The site on this DUF866 domain protein poses a mixed chemical problem. Its strands and loops set aromatic and aliphatic side chains among histidines, acids and bases, so a nanobody has to cover greasy patches while leaving the polar groups beside them with either water or a suitable partner.

Target sequence: MLSLILSAELTGVTGLRPQDSEEDPYYYTFKVQCTSCRETHPNWVSFNRFEQHEIPGSRGEANFVWKCRLCQKTHSASILAAPTAYADDEKRKGKKVIDLDCRGLEFTEFKPDGDWEAKGVESSTAFTGIDLADGEWYDYDEKAGDEVAIKEIAWDVKRA

Starting nanobody: QVQLQESGGGLVQPGGSLRLSCAASGFTFDDYSMNWVRQAPGEGREWVSSINDYGDLKYYADSVKGRFTIARDNVKNTLYLLMDSLKSDDTAVYYCARSPYYYISKRLDRFSWGQGTQVTVSS

Predicted complex (target, then binder):
Amino acid sequence: MLSLILSAELTGVTGLRPQDSEEDPYYYTFKVQCTSCRETHPNWVSFNRFEQHEIPGSRGEANFVWKCRLCQKTHSASILAAPTAYADDEKRKGKKVIDLDCRGLEFTEFKPDGDWEAKGVESSTAFTGIDLADGEWYDYDEKAGDEVAIKEIAWDVKRA
Amino acid sequence: QVQLQESGGGLVQPGGSLRLSCAASGFTFDDYSMNWVRQAPGEGREWVSSINDYGDLKYYADSVKGRFTIARDNVKNTLYLLMDSLKSDDTAVYYCARSPYYYISKRLDRFSWGQGTQVTVSS
Repeated sequence: MLSLILSAELTGVTGLRPQDSEEDPYYYTFKVQCTSCRETHPNWVSFNRFEQHEIPGSRGEANFVWKCRLCQKTHSASILAAPTAYADDEKRKGKKVIDLDCRGLEFTEFKPDGDWEAKGVESSTAFTGIDLADGEWYDYDEKAGDEVAIKEIAWDVKRA
Repeated sequence: QVQLQESGGGLVQPGGSLRLSCAASGFTFDDYSMNWVRQAPGEGREWVSSINDYGDLKYYADSVKGRFTIARDNVKNTLYLLMDSLKSDDTAVYYCARSPYYYISKRLDRFSWGQGTQVTVSS
């Protein structure tokens, strides 16, 4: 079991999470590596927690199915639950966004492509379409009358 | 520039067969998953089949499973759809489509598209 871990400094916003629903799923983007032969797929891969694909030679399904070009073995990963929000009081401590049930593979790097959402701490002003690609984000909370920010963004993929 | 050019469509009787081809250029073909998508008259686009970059993971819509075969030739940069036991329901424009990265999805909003080739199944 691997977990995608977020740490960030939130100013004026809380509940940072991917925009993720069955109608408009979040696509998690990773670098992937075969655990037995240590080959890394040359491209980023993306998958969501809703679509299922058959695993060849199996009755099972997974969100991501990948065949290592070197060893020719088929590997899989699944996202077991909806993403967990990151709160404004989590400061320097990393927190899980999702758990990944990985079989024969591991993810070595994450990038936060796609849309994120948060809300104003006191105002509950909705902030949607948040782009984290540059490692920071700034906006203004009209209801609170203050600037808001997400900074010091760091990602990790580690064993749970 | 991603370029995808379909060919091989035509008029065929029910129970007949066709082989569609898609010539790809402007990108490194064997780095990407490829897809066939169809659009019947007056309807939205329907995912038909996907194949991974190596060509060894293949998926099909239930409506075509057992009748259609997706294949690719990474030396010739060509995607294929072999269609057997054709039915009138298969009448549509068939599009070759490239996934943005190595993944397979039924969600069409991230694909790069060809121009399409018409397949008509009628007696």

Residues are numbered sequentially along each chain, without an antibody numbering scheme, and the nanobody's binding loops are called CDR1, CDR2 and CDR3. Every structure and outcome here is a computed prediction that no experiment has confirmed. Each mutant is built on and compared with the current lead, the best design so far.

## Mutant 1: position 105

Changing serine 105 to histidine in CDR3 decreases predicted affinity. In the starting design, the serine hydroxyl hydrogen-bonds to the target's Tyr27 and Glu51. A histidine ring is probably too large to take its place between these loop residues, although the mutant cannot be placed on the target reliably enough to tell. The starting design remains the current lead.

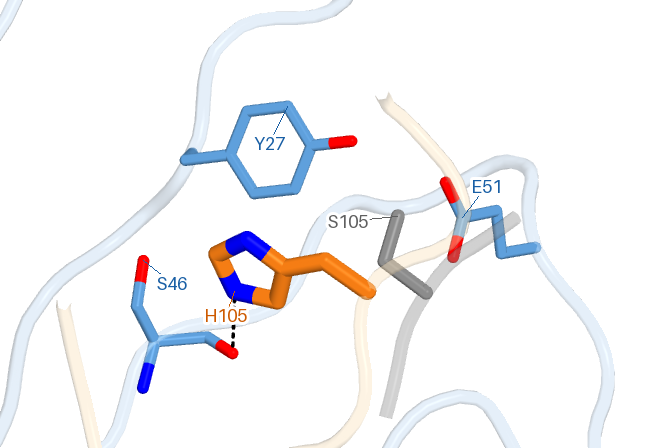
Serine 105 to histidine, with the old side chain in gray, the new one in orange, and target residues Tyr27, Ser46 and Glu51 in blue. Throughout, dashed lines are the polar contacts of just the one model drawn; the description keeps to bonds found in a majority of the models.

## Mutant 2: position 57

With leucine 57 changed to tyrosine in CDR2, the nanobody is predicted to bind far more weakly. The leucine rests against the target's Pro56 and Val65, a nonpolar patch well matched to an aliphatic side chain. Tyrosine is longer, stiffer and polar at its tip, so it may not fit, but the modelled complex is too uncertain to show its contacts. Leucine stays.

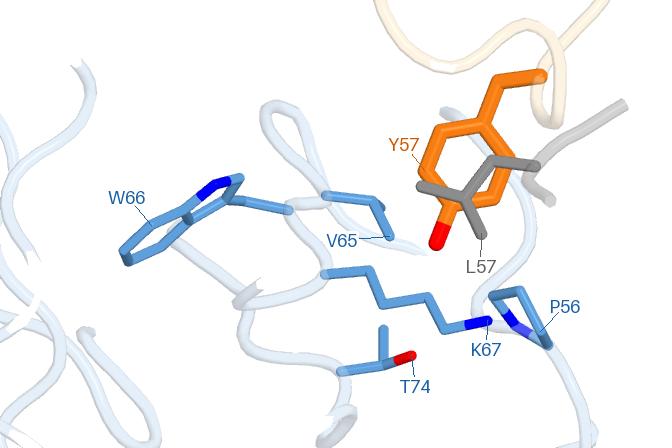
Leucine 57 to tyrosine, with target residues Pro56, Val65, Trp66 and Lys67.

## Mutant 3: position 59

Predicted affinity decreases when tyrosine 59 is changed to asparagine. This CDR2 tyrosine lies against the target's His53 and Glu54 and hydrogen-bonds to the Glu54 backbone. Asparagine can form hydrogen bonds too, but presumably lacks the reach and broad face needed here. No dependable binding geometry emerges for the mutant, and the edit is dropped.

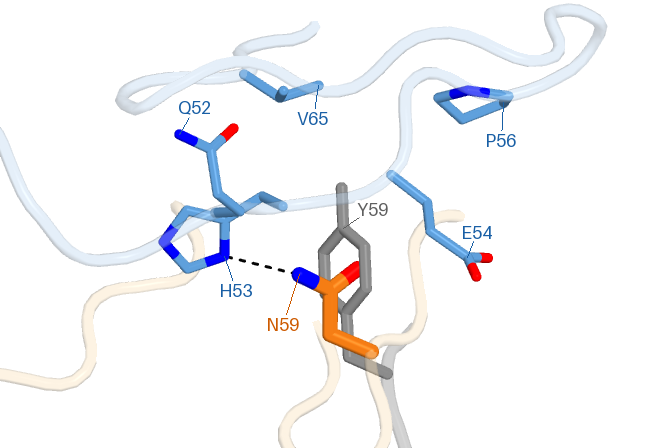
Tyrosine 59 to asparagine, with target residues His53, Glu54, Pro56 and Val65.

## Mutant 4: position 100

Changing proline 100 to lysine in CDR3 increases predicted affinity. The proline has no lasting contact with the target, whereas the lysine forms a salt bridge with the target's Asp113. Elsewhere, the binder's Asp31 and Tyr32 settle against the target's Pro42 and Asn43, respectively, and binder Tyr54 gains a hydrogen bond to target Gln72. Binder Tyr59 loses its packing against target Glu54.

The new charge pair is the simplest explanation, though removing proline may also let the loop adjust. This mutant becomes the current lead.

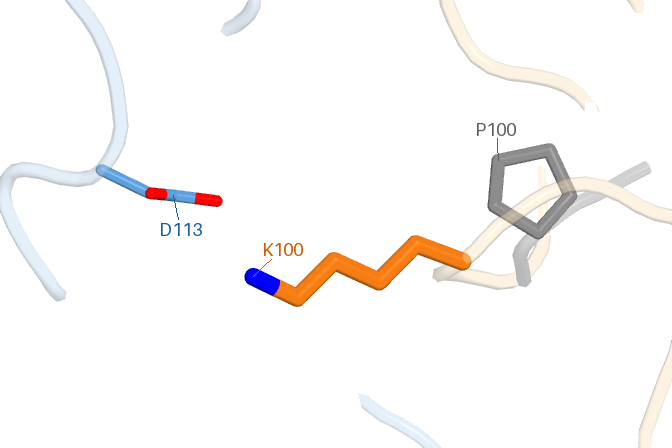
Proline 100 to lysine, with target residue Asp113.

## Mutant 5: position 59

The edit of tyrosine 59 to histidine gives a nanobody predicted to bind more weakly. Histidine still lies against the target's His53 and adds a hydrogen bond to it, but the bond to the target's Glu54 backbone is gone. Binder Asp56 also stops packing against target Lys67. A smaller polar ring seems unable to stand in for the full length of tyrosine, so the current lead is unchanged.

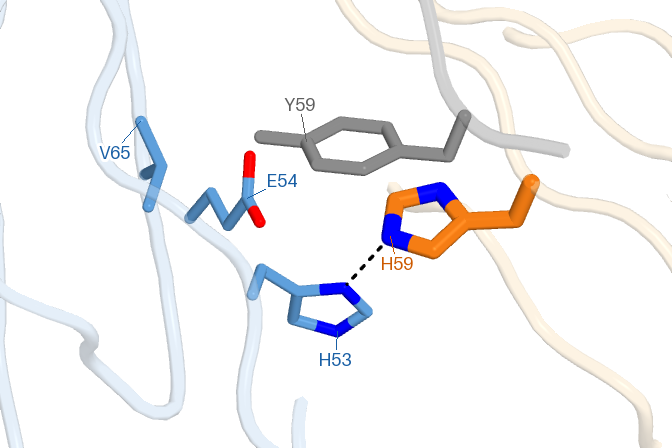
Tyrosine 59 to histidine, with target residues His53, Glu54 and Val65.

## Mutant 6: position 53

Lengthening aspartate 53 to glutamate in CDR2 decreases predicted affinity. The aspartate hydrogen-bonds to the target's His41, while glutamate only grazes that residue and Trp66. The neighbouring binder Tyr54 also loses its bond to target Gln72. Since the charge is the same, the likely cause is geometry: an extra methylene can carry a carboxylate past its partner. Aspartate is retained.

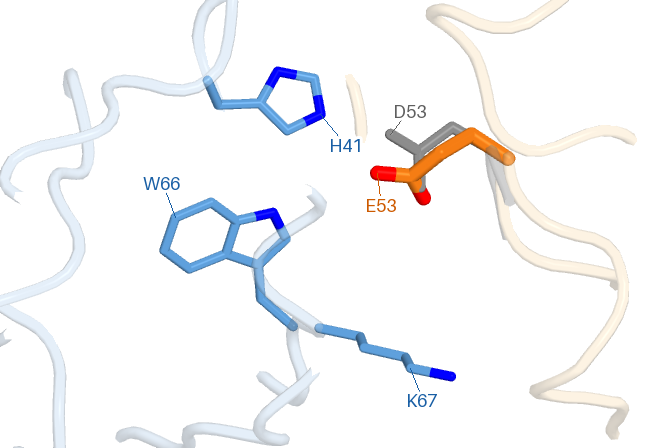
Aspartate 53 to glutamate, with target residues His41, Trp66 and Lys67.

## Mutant 7: positions 56 and 101

Aspartate 56 to glycine in CDR2, together with tyrosine 101 to proline in CDR3, leaves predicted affinity about the same. The aspartate forms a salt bridge with the target's Lys67 and packs against it, whereas glycine only brushes target His53 and Val65. The tyrosine spreads over the target's Thr29, Trp44, Ser46, Lys111 and Asp113, hydrogen-bonding to the last two, and proline holds none of these contacts.

Such losses do not explain an even outcome. The nanobody is modelled in a different pose, however, so the result says little about whether these side chains are dispensable in the original one. Neither edit is carried forward.

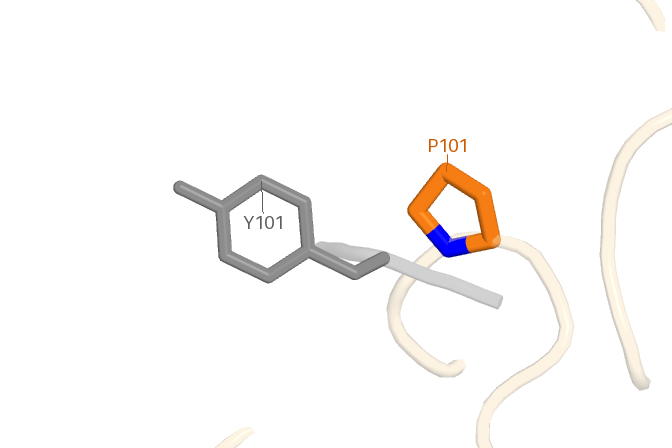
Tyrosine 101 to proline, with the old binder laid onto the new pose and no target residue close enough to draw.

## Mutant 8: positions 101 and 105

Combining tyrosine 101 to proline with serine 105 to proline weakens predicted binding. The tyrosine's broad footprint shrinks to a faint contact with target Trp44, and the serine's hydrogen bonds to target Tyr27 and Glu51 give way to marginal contact. The binder's Asp31, Tyr32 and Tyr54 lose the contacts that arrived with Lys100, although Asp53 gains a hydrogen bond to target Asn43 and Tyr54 now leans on target His41.

Each proline removes a hydroxyl and constrains the CDR3 backbone, so either could contribute. Both are discarded.

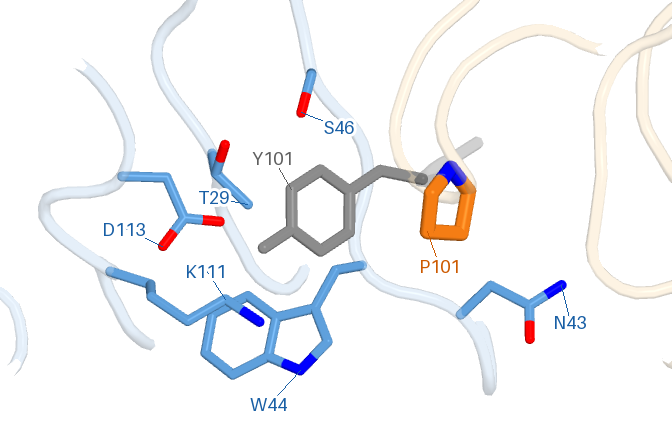
Tyrosine 101 to proline, with target residues Thr29, Trp44, Ser46, Lys111 and Asp113.

## Mutant 9: positions 54 and 56

Predicted affinity decreases sharply with tyrosine 54 to glutamate and aspartate 56 to tryptophan. In the current lead, this part of CDR2 faces a basic patch: the tyrosine lies along the target's Lys67, Arg69 and Gln72, hydrogen-bonding to the last, and the aspartate pairs with Lys67. The mutant has no trustworthy placement. Losing the tyrosine ring, or putting a bulky indole where a salt bridge was, could each be costly, and their effects cannot be separated. The current lead stands.

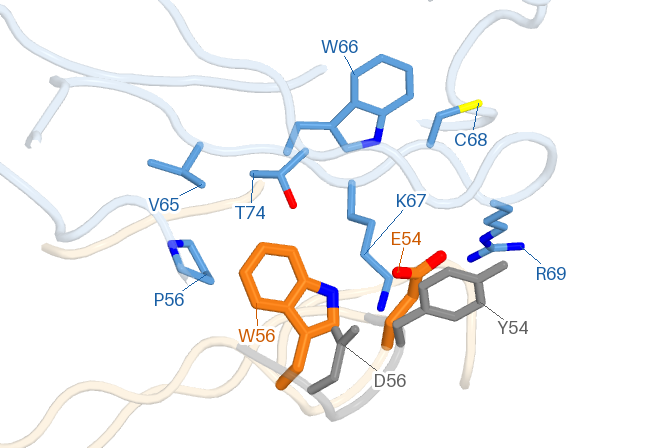
Tyrosine 54 to glutamate and aspartate 56 to tryptophan, with target residues including Val65, Trp66, Lys67 and Arg69.

## Mutant 10: positions 109 and 110

Changing aspartate 109 to asparagine and arginine 110 to threonine in CDR3 makes little difference to predicted affinity. The aspartate sits near the like charge of target Asp24, and the arginine rests on target Tyr27. Neither replacement keeps a consistent contact, and binder Tyr101 loses its hydrogen bond to target Lys111. Relief of repulsion may offset the lost contacts, or both positions may simply matter little. The edits are not kept.

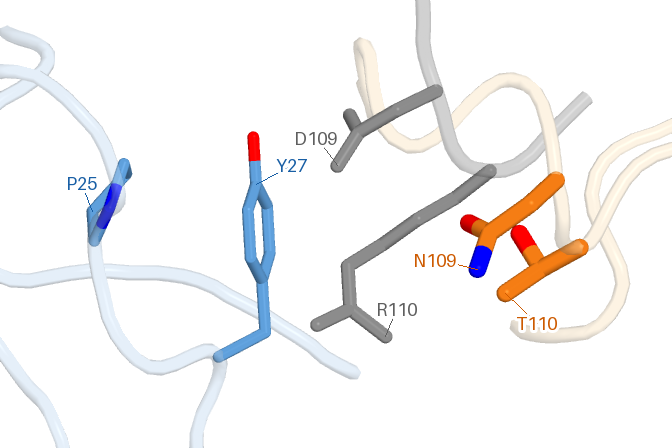
Aspartate 109 to asparagine and arginine 110 to threonine, with target residues Pro25 and Tyr27.

## Mutant 11: positions 103 and 104

With tyrosine 103 to glycine and isoleucine 104 to phenylalanine in CDR3, the nanobody is predicted to bind far more tightly. The tyrosine packs against target Tyr27 and Ser46, while glycine scarcely reaches Ser46. Phenylalanine, like isoleucine, lies against target His53 and hydrogen-bonds to it through the binder's backbone. Binder Tyr59 regains its packing against target Glu54, and binder Tyr54 loses its bond to target Gln72.

These contacts do not account for so large a gain. Glycine may relieve crowding, and an aromatic ring may suit the histidine better, but neither edit is tested alone. Both enter the current lead.

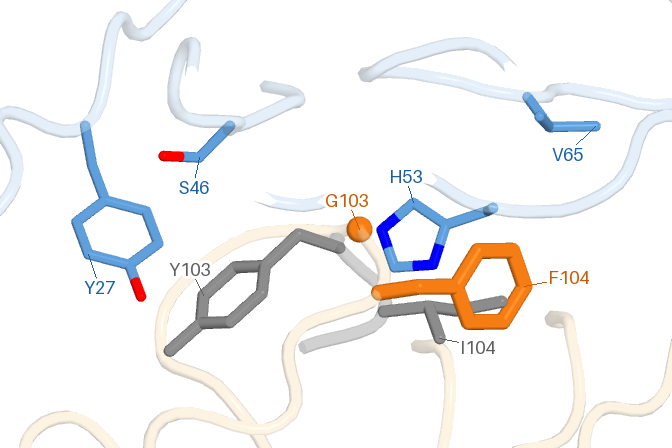
Tyrosine 103 to glycine and isoleucine 104 to phenylalanine, with target residues Tyr27, Ser46, His53 and Val65.

## Mutant 12: position 99

Predicted affinity increases on changing serine 99 to leucine at the start of CDR3. Neither residue touches the target consistently, so the contacts offer no explanation. One possibility is that leucine packs within the nanobody and steadies the loop. The edit is carried forward.

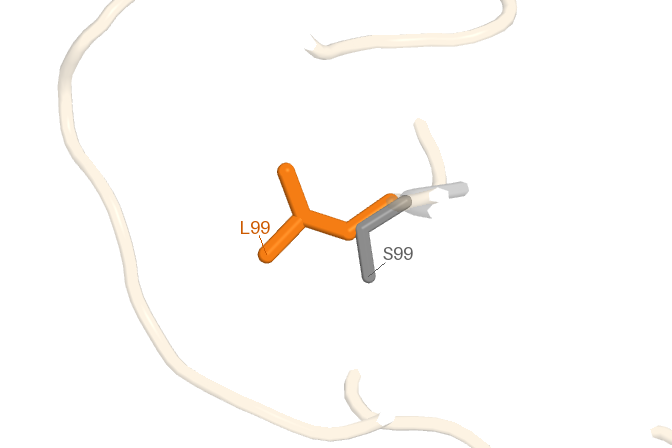
Serine 99 to leucine, with no target residue close enough to draw.

## Mutant 13: positions 54 and 59

Tyrosine 54 to aspartate, paired with tyrosine 59 to arginine, decreases predicted affinity. The aspartate trades packing against target Arg69 for a salt bridge with it. The new arginine preserves the hydrogen bond to the target's Glu54 backbone but loses the packing against His53 and Glu54. Charged groups pay a price for shedding water, so these polar contacts may not make up for the missing rings. The loss cannot be assigned to one edit, and both tyrosines stay.

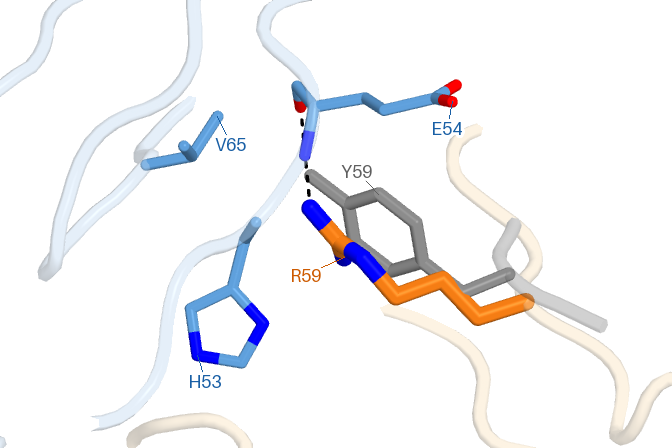
Tyrosine 59 to arginine, with target residues His53, Glu54 and Val65.

## Mutant 14: position 105

Changing serine 105 to threonine leaves predicted affinity essentially level. Threonine keeps the hydrogen bonds to the target's Tyr27 and Glu51 and adds packing against Tyr27, with no evident benefit. The small hydroxyl-bearing side chain appears to be what counts. The current lead keeps serine.

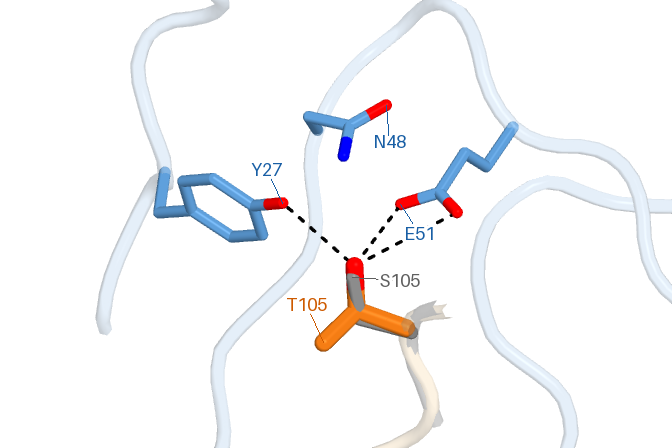
Serine 105 to threonine, with target residues Tyr27, Asn48 and Glu51.

## Mutant 15: positions 57 and 59

A mutant carrying leucine 57 to arginine and tyrosine 59 to threonine is predicted to bind much more weakly. Arginine still rests on target Pro56, as leucine does, but threonine holds none of the tyrosine's contacts with target His53 and Glu54. The backbone of binder Phe104 also loses its hydrogen bond to His53, suggesting that CDR2 and CDR3 depend on each other around this target residue. A charge beside a nonpolar patch may add to the cost. Neither edit is kept.

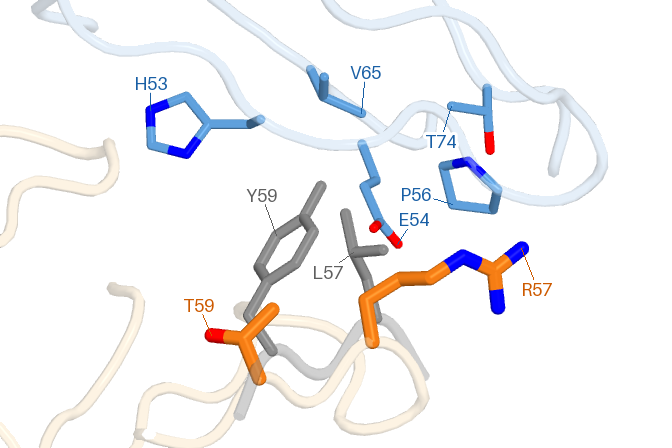
Leucine 57 to arginine and tyrosine 59 to threonine, with target residues His53, Glu54, Pro56 and Val65.

## Mutant 16: position 105

Serine 105 to histidine, now made on the current lead, again decreases predicted affinity. Histidine lies against the target's Tyr27 and Ser46 and hydrogen-bonds to the Ser46 backbone, giving up the serine's bonds to Tyr27 and Glu51. Binder Lys100 also loses its salt bridge with target Asp113, and binder Arg107 its bond to the target's Glu22 backbone. The larger ring appears to disturb CDR3 on both sides, and serine stays.

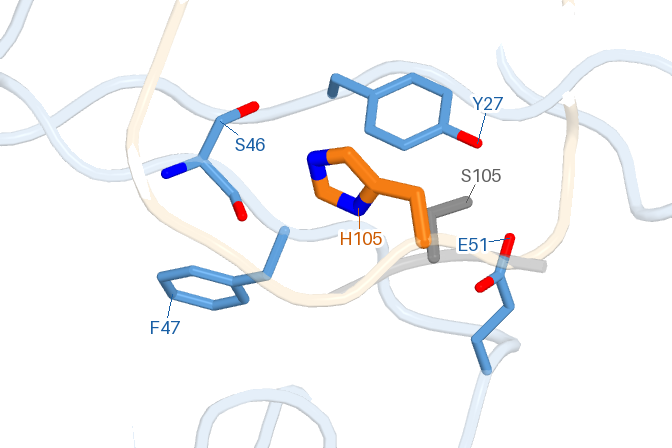
Serine 105 to histidine, with target residues Tyr27, Ser46, Phe47 and Glu51.

## The resulting design

The best design overall is mutant 12, which carries serine 99 to leucine, proline 100 to lysine, tyrosine 103 to glycine and isoleucine 104 to phenylalanine. Its interface is modelled with confidence, and it is predicted to bind far more tightly than the starting nanobody.

Final sequence: QVQLQESGGGLVQPGGSLRLSCAASGFTFDDYSMNWVRQAPGEGREWVSSINDYGDLKYYADSVKGRFTIARDNVKNTLYLLMDSLKSDDTAVYYCARLKYYGFSKRLDRFSWGQGTQVTVSS

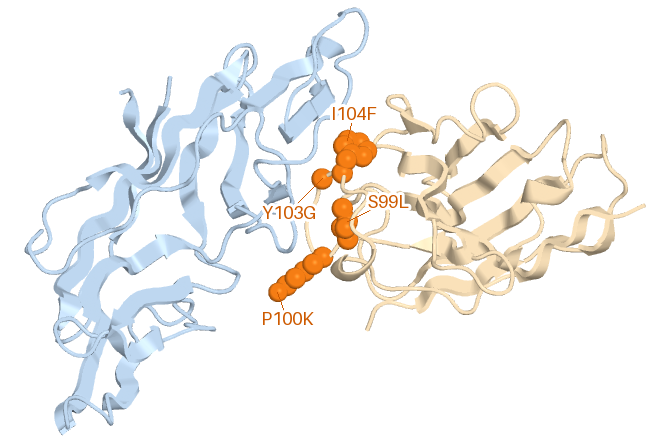
The whole final complex, with the target in pale blue, the binder in pale orange and the side chains that differ from the start as orange spheres.

In CDR3, the predictions favor a lysine at 100 to pair with target Asp113, and serine or threonine at 105 to bridge target Tyr27 and Glu51. They also favor leucine at 99 and the combination of glycine at 103 with phenylalanine at 104, for reasons the contacts leave open. The binder's Tyr101 and Tyr102 cover the target's strands, with Tyr102 bonding backbone to backbone with Trp44 and Ser46, though no mutant isolates either tyrosine's contribution.

In CDR2, they favor a short acid at 53 for target His41, an aliphatic leucine at 57 for target Pro56, and a tyrosine at 59 that both packs and hydrogen-bonds along target His53 and Glu54. Keeping the binder's Tyr54 and Asp56 against the basic patch is supported only by paired edits. The predictions argue against a bulky ring at 57 or 105, a longer acid at 53, and giving up the CDR2 tyrosines for smaller or charged residues, even when the replacement gains a hydrogen bond or salt bridge of its own.